Side-chain swaps in a minibinder against a DUF1792 protein

The target was a DUF1792 domain-containing protein from Limosilactobacillus, and the sequence used may represent just one domain of it. Its site consisted mostly of helices rich in nonpolar side chains, with a few basic residues and a short polar loop.

Target sequence: MVKQIIKSRIGQFFIRLVSGFLFIPYYIYAKRMNLRILDASKTVEYILNNNISVGRIGDGEFNIMFSDKSIGFQKASSKLKNELINLNANNNFLLALPHGLETTREYNIKTKVFWWRYVTFNHKFLIHYSENHGGEFLDTNFSRVVTEFKNKEAIDKVIKNVCRIWKNRNVIIIEGKFTRFGMNNDLLDNAKSVNRIIAPAENAYSKIDEIYKKTCEIASNIENPIIIISLGPTATILSYRLSPKYQSIDIGHFDLQYEYLRRGYYHKVSINDRYDNEMKNGNKVKKNVDKYYKDQIRVVIE

Starting minibinder, 69 residues: MKETVKELEKLYSEAEKKVKATKNYVEKNEIKKDAHDEGAIIAVMAVLNGESPKVLLVFLKLTFKLFDS

A model of the two together, with the target as the first chain:
Amino acid sequence: MVKQIIKSRIGQFFIRLVSGFLFIPYYIYAKRMNLRILDASKTVEYILNNNISVGRIGDGEFNIMFSDKSIGFQKASSKLKNELINLNANNNFLLALPHGLETTREYNIKTKVFWWRYVTFNHKFLIHYSENHGGEFLDTNFSRVVTEFKNKEAIDKVIKNVCRIWKNRNVIIIEGKFTRFGMNNDLLDNAKSVNRIIAPAENAYSKIDEIYKKTCEIASNIENPIIIISLGPTATILSYRLSPKYQSIDIGHFDLQYEYLRRGYYHKVSINDRYDNEMKNGNKVKKNVDKYYKDQIRVVIE
Amino acid sequence: MKETVKELEKLYSEAEKKVKATKNYVEKNEIKKDAHDEGAIIAVMAVLNGESPKVLLVFLKLTFKLFDS
């Protein structure tokens, strides 16, 4: 009975309501972490005004970093964990962290409760992370504002400015097989050109060296490219590795956010021609793609 | 109220044992999350059924104790 109630809409409402008390420990832990994170609007302004690469750390990347190495024997997973832990900003590369580690003021109530819970549940590791990583960070959630922010005008402004990042640029997209960034929408209409590198939909990190090499080969033939990466935690590492040579932006699931907004939704909905690892049956993706998308593919890495 | 408090204490004691027996930090946090969600429902339903709102304070105290384990 209780477990069935937990899964229900009414049960989730009550859990969310009672979880409001978690703001108190959240506030204490956030102040203790004392992280300095630009808000989403300032994050996008910084990217627009600077030639830097951006890697994103979200709750998924933190969950990888929190993994107990003594349990896993997957060498690639241990290497990914260590690379994520050891990422730091430099002259060509900035890290983004979730602004919710500092404040949840801009978030809708569902997202506030998520970060109050996440910080409270993971406070020991997050405080340790903050003690070993300093400086000013960009906001990981600049690419997720549609489903996370409460103010619709702020959402529209951020979305419009993110779309300016690749305006009149020669774009290289690195994406999973079914990510289909910008397919059948106007997201990439303002780009000068679009070139796609297709990576595996899952476990892309196992192919990261090949993805890096092919990206550099393709980029070397393109004038002043900007590289847009949608590939989960592999995108975080790729943006760092590419940063000495090319501006590369870990864009997260921004295409899905754009699809929600243009359909009039401010919450996740099923998009049947897109892969979504955060949705039930989100790995069941329509096979057919348009010819325009196919003509942009330069390499497929399996 | 005494029965509800005993139920909450049992839930959180079992969760604490599971957390101590688990090395994986992500799995520990899932155990804590599950206990918090179940405890929240038990406490809310008790109050809706006319029990003292003090049961919510017991729930919060047990939750904070678990998260520090």

All structures and binding effects described here were computed, not measured. Each design was ranked against the template, meaning the best design up to that point. The first template was the starting sequence, which could not be placed on the target with confidence.

The first design combined the binder swaps K33->M in helix 2 and F64->V in helix 3, and it showed reduced predicted binding. Neither it nor the template had a reliable pose, so no contact could explain the difference. Both swaps were dropped.

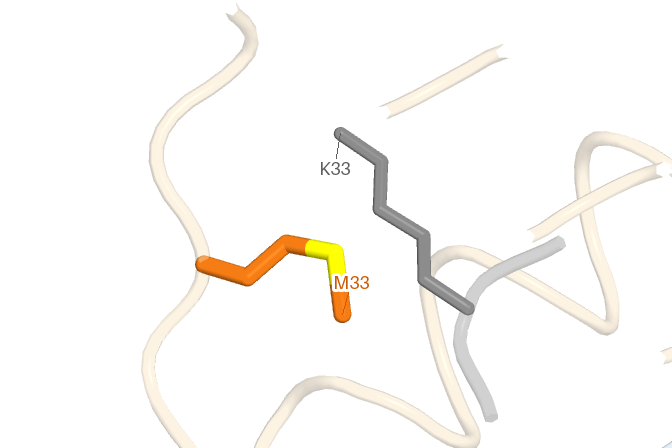
K33->M, with the old binder laid onto the new pose and no target residue near enough to draw; close-ups show old side chains in gray, new ones in orange and target residues in blue. In every panel, a dashed line is a polar contact in that particular model; a bond that most other predictions lack is treated as absent in the text.

For the N24->E and F67->A design, the predicted strength of binding shrank. The swaps lay in a binder loop and in helix 3, respectively. The placement was still too uncertain to suggest a cause, and the template stayed as it was.

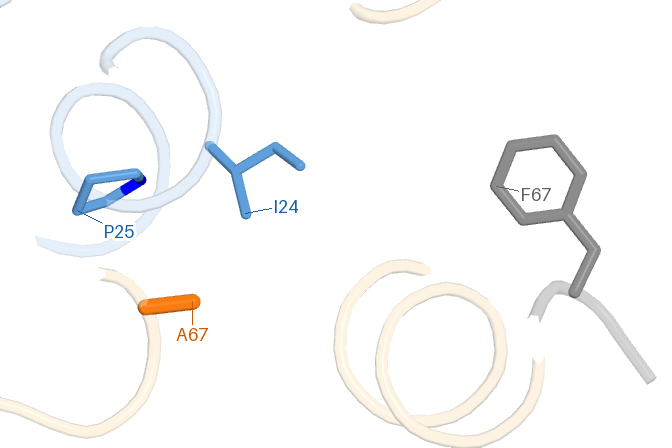
F67->A beside target I24 and P25, with the old binder laid onto the new pose.

The takeaway for N29->G was that predicted binding improved greatly. The binder now took a definite pose, in which G29, in helix 2, just grazed the target's F121 and N122. Glycine usually destabilizes a helix, but its lack of a side chain permits a close approach, which asparagine may have obstructed. This design became the template.

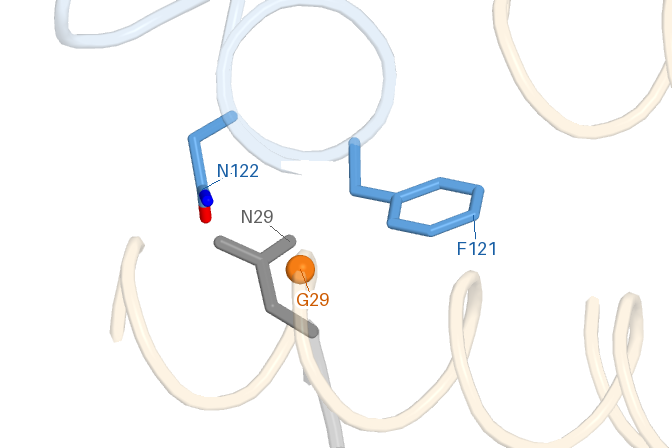
N29->G beside target F121 and N122.

The N24->K and F67->M design showed sharply reduced predicted binding. In the template, N24 had rested against the target's S67 and hydrogen-bonded to it, while F67 had nestled against the target's L22, T120 and F121. The variant had no dependable pose. Lysine may have been too long for the loop contact, or flexible methionine a poor substitute for an aromatic ring.

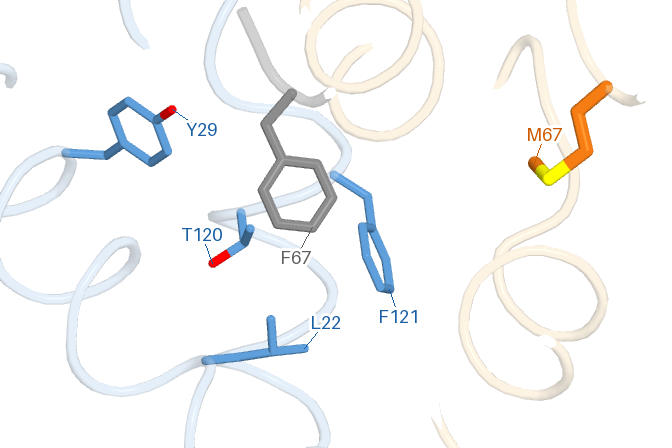
F67->M beside target L22, Y29, T120 and F121, with the variant laid onto the template's pose.

For K33->F with H36->K, both in helix 2, the expected strength of binding shrank greatly. Both original residues had leaned on the target's F121, and H36 had also met its S19 and L22. Although the swaps removed a positive charge near the target's R117, the binder no longer docked convincingly. Crowding by phenylalanine or loss of the histidine ring could have been responsible, and neither swap was kept.

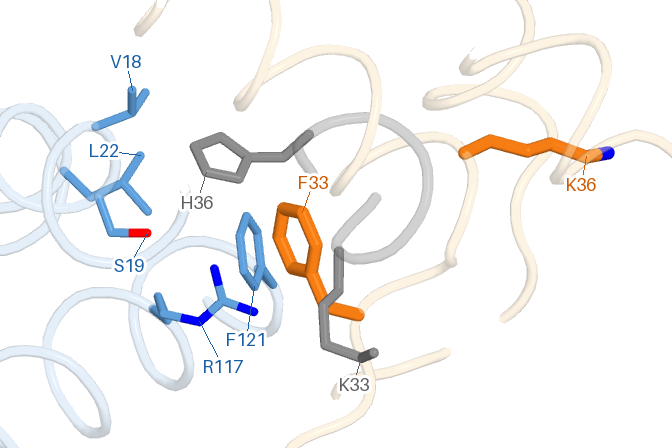
H36->K and K33->F beside target V18, S19, L22, R117 and F121, with the variant laid onto the template's pose.

For N24->D with F64->Y, the takeaway was that modelled binding improved. D24 preserved the packing and hydrogen bond with the target's S67 and added a hydrogen bond to the backbone of the target's D68. Y64 still lay against the target's P25, and its new hydroxyl allowed a hydrogen bond to the backbone of the target's F21. Each swap thus added a polar contact with little change in shape, though neither could be credited alone. Both joined G29 in the template.

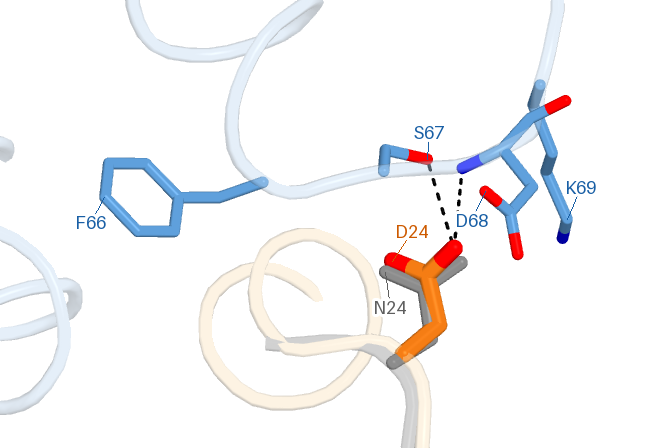
N24->D beside target F66, S67, D68 and K69.

The K33->T and I42->M design showed reduced binding in the prediction. K33 had pressed on the target's F121 and sat near its R117, but threonine scarcely reached either. Farther along helix 2, methionine only brushed the target's V2, where isoleucine had packed. Elsewhere, binder K32, H36 and D37 gained contacts with target F121, R117 and I6, respectively, while binder F67 lost target L22. The lost packing apparently outweighed these gains and any relief of charge repulsion, and the pair was discarded.

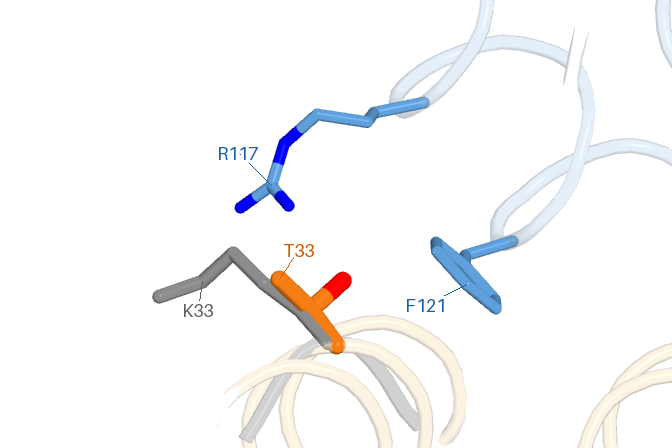
K33->T beside target R117 and F121.

For D37->L, the computed strength of binding fell steeply. This helix 2 aspartate had touched the target's I15 and formed a salt bridge with its R117, and with leucine no reliable pose remained. Leucine might suit a neighboring isoleucine, but it cannot pair with arginine, so the salt bridge was probably important. D37 stayed.

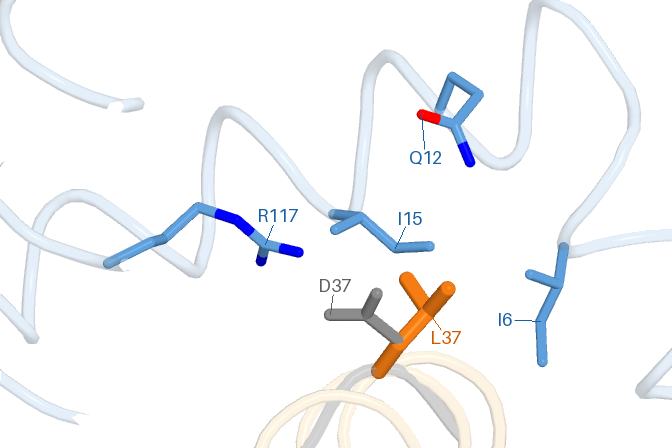
D37->L beside target I6, Q12, I15 and R117, with the variant laid onto the template's pose.

The takeaway for A40->V was that predicted binding held about steady. Alanine, in helix 2, had contacted the target's V18, and the larger valine also reached its I15. Binder D68 gained a hydrogen bond to target Y29, binder K33 was no longer close to target R117, and binder I42 lost target V2. The position seemed to accept extra bulk without net benefit, so the template kept alanine.

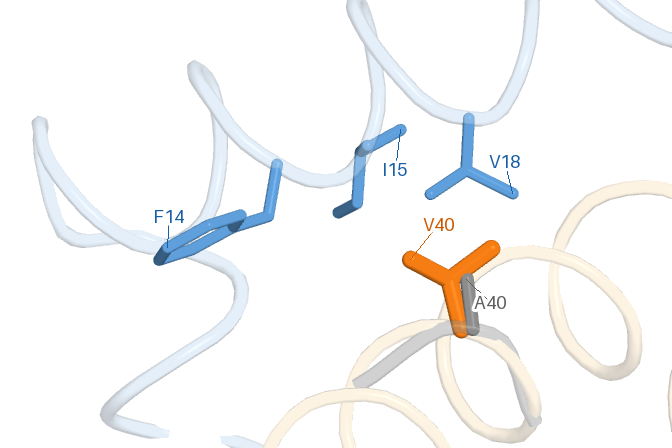
A40->V beside target F14, I15 and V18.

The D24->Q design showed much weaker predicted binding. Aspartate had tied the binder's loop to the target's S67 and D68, whereas the glutamine variant could not be placed reliably. Neutral asparagine had supported a pose here, so loss of charge seemed an incomplete explanation. Glutamine's extra methylene more likely spoiled the hydrogen-bond geometry, and D24 was retained.

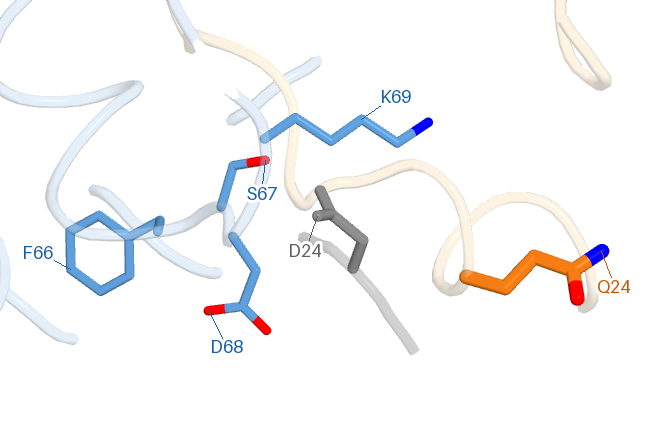
D24->Q beside target F66, S67, D68 and K69, with the variant laid onto the template's pose.

For V26->S, near the start of helix 2, the modelled strength of binding shrank. Valine had fitted among the target's N63, F66, S67 and F125. Serine kept only the contact with S67 and the backbone-to-backbone hydrogen bond with F66, while binder D24 now lay near the like charge of target D68. A small polar side chain probably could not fill this partly aromatic patch, and valine stayed.

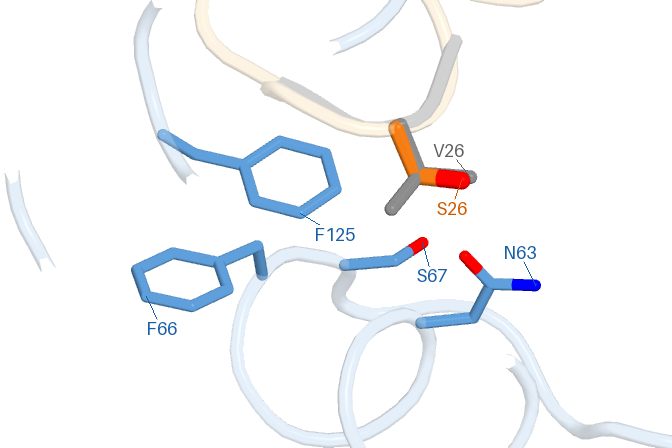
V26->S beside target N63, F66, S67 and F125.

For K32->R with V44->S, both in helix 2, the upshot was that predicted binding barely changed. Arginine remained near the positive charge of the target's K124, as lysine had been, but also lay against the target's F121 and hydrogen-bonded to its backbone. Serine, like valine, touched the target's F14. The swaps may each have been neutral or may have offset one another, and neither was carried forward.

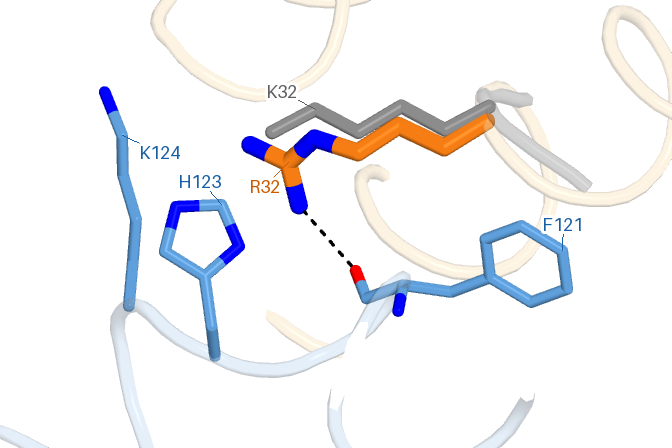
K32->R beside target F121, H123 and K124.

The F59->H and F67->A design showed far poorer computed binding. In helix 3, F59 had covered the target's V18, and F67 its L22, T120 and F121. With one ring made polar and the other removed, the pose became uncertain. Lost hydrophobic packing was the likely cause, although the share of each swap was unknown. The template kept both phenylalanines.

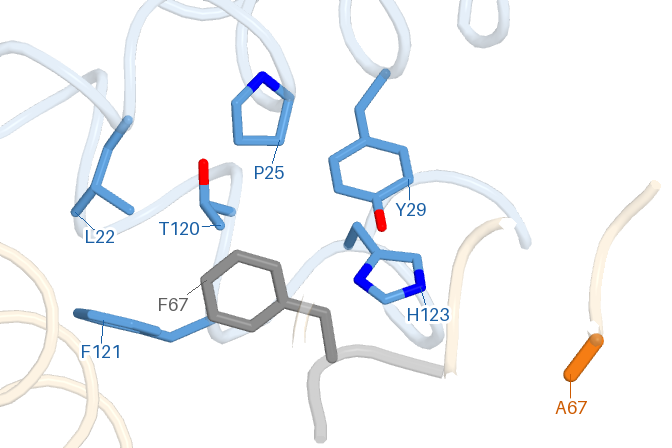
F67->A beside target L22, P25, Y29, T120, F121 and H123, with the variant laid onto the template's pose.

For L60->G, the predicted strength of binding dropped sharply. Leucine had rested on the target's F21, but glycine made no consistent contact, and binder M45 also lost target I5. New contacts from binder K32, D37 and D68 to target F121, I6 and Y29, respectively, did not compensate. Glycine here probably removed useful packing and may also have loosened helix 3. The swap was rejected.

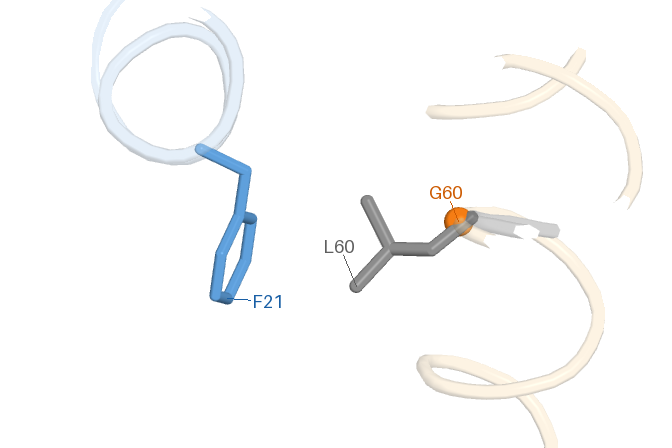
L60->G beside target F21.

The best design overall carried N24->D, N29->G and F64->Y. It ranked far above the start, and its interface was predicted with confidence.

Final sequence: MKETVKELEKLYSEAEKKVKATKDYVEKGEIKKDAHDEGAIIAVMAVLNGESPKVLLVFLKLTYKLFDS

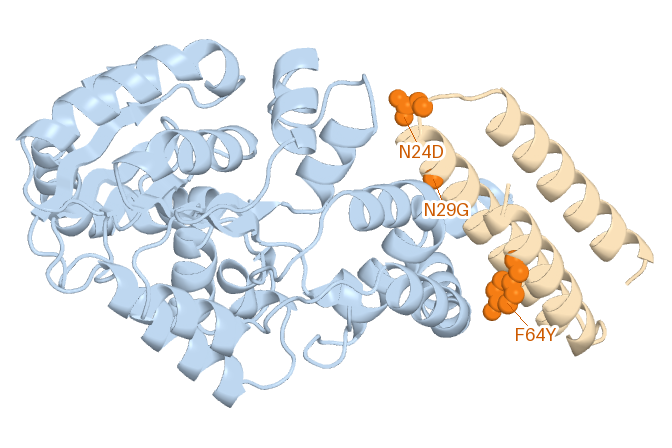
The final complex, with the target in pale blue, the binder in pale orange and the side chains that differ from the start as orange spheres.

The predictions favored a binder that laid helices 2 and 3 across the target's nonpolar surface. Single swaps supported glycine at binder position 29, close to target F121 and N122, and hydrophobic side chains at 26 and 60, against the target's aromatic rings. They also supported an acid at 37, paired with target R117, and a short hydrogen-bonding residue at 24, facing target S67. Paired swaps pointed less directly to keeping the binder's K33, H36, I42, F59 and F67, and to combining D24 with Y64. Binder Y25, I41, M45 and L48 supplied further packing, and E27 formed a salt bridge with target K69, but these positions were never varied.

The predictions disfavored lengthening binder residue 24, replacing the charge at 37 with a nonpolar group, and trimming the side chains at 26 or 60. Valine at 40 was tolerated, as was arginine at 32 together with serine at 44, but their added contacts brought no predicted gain in binding.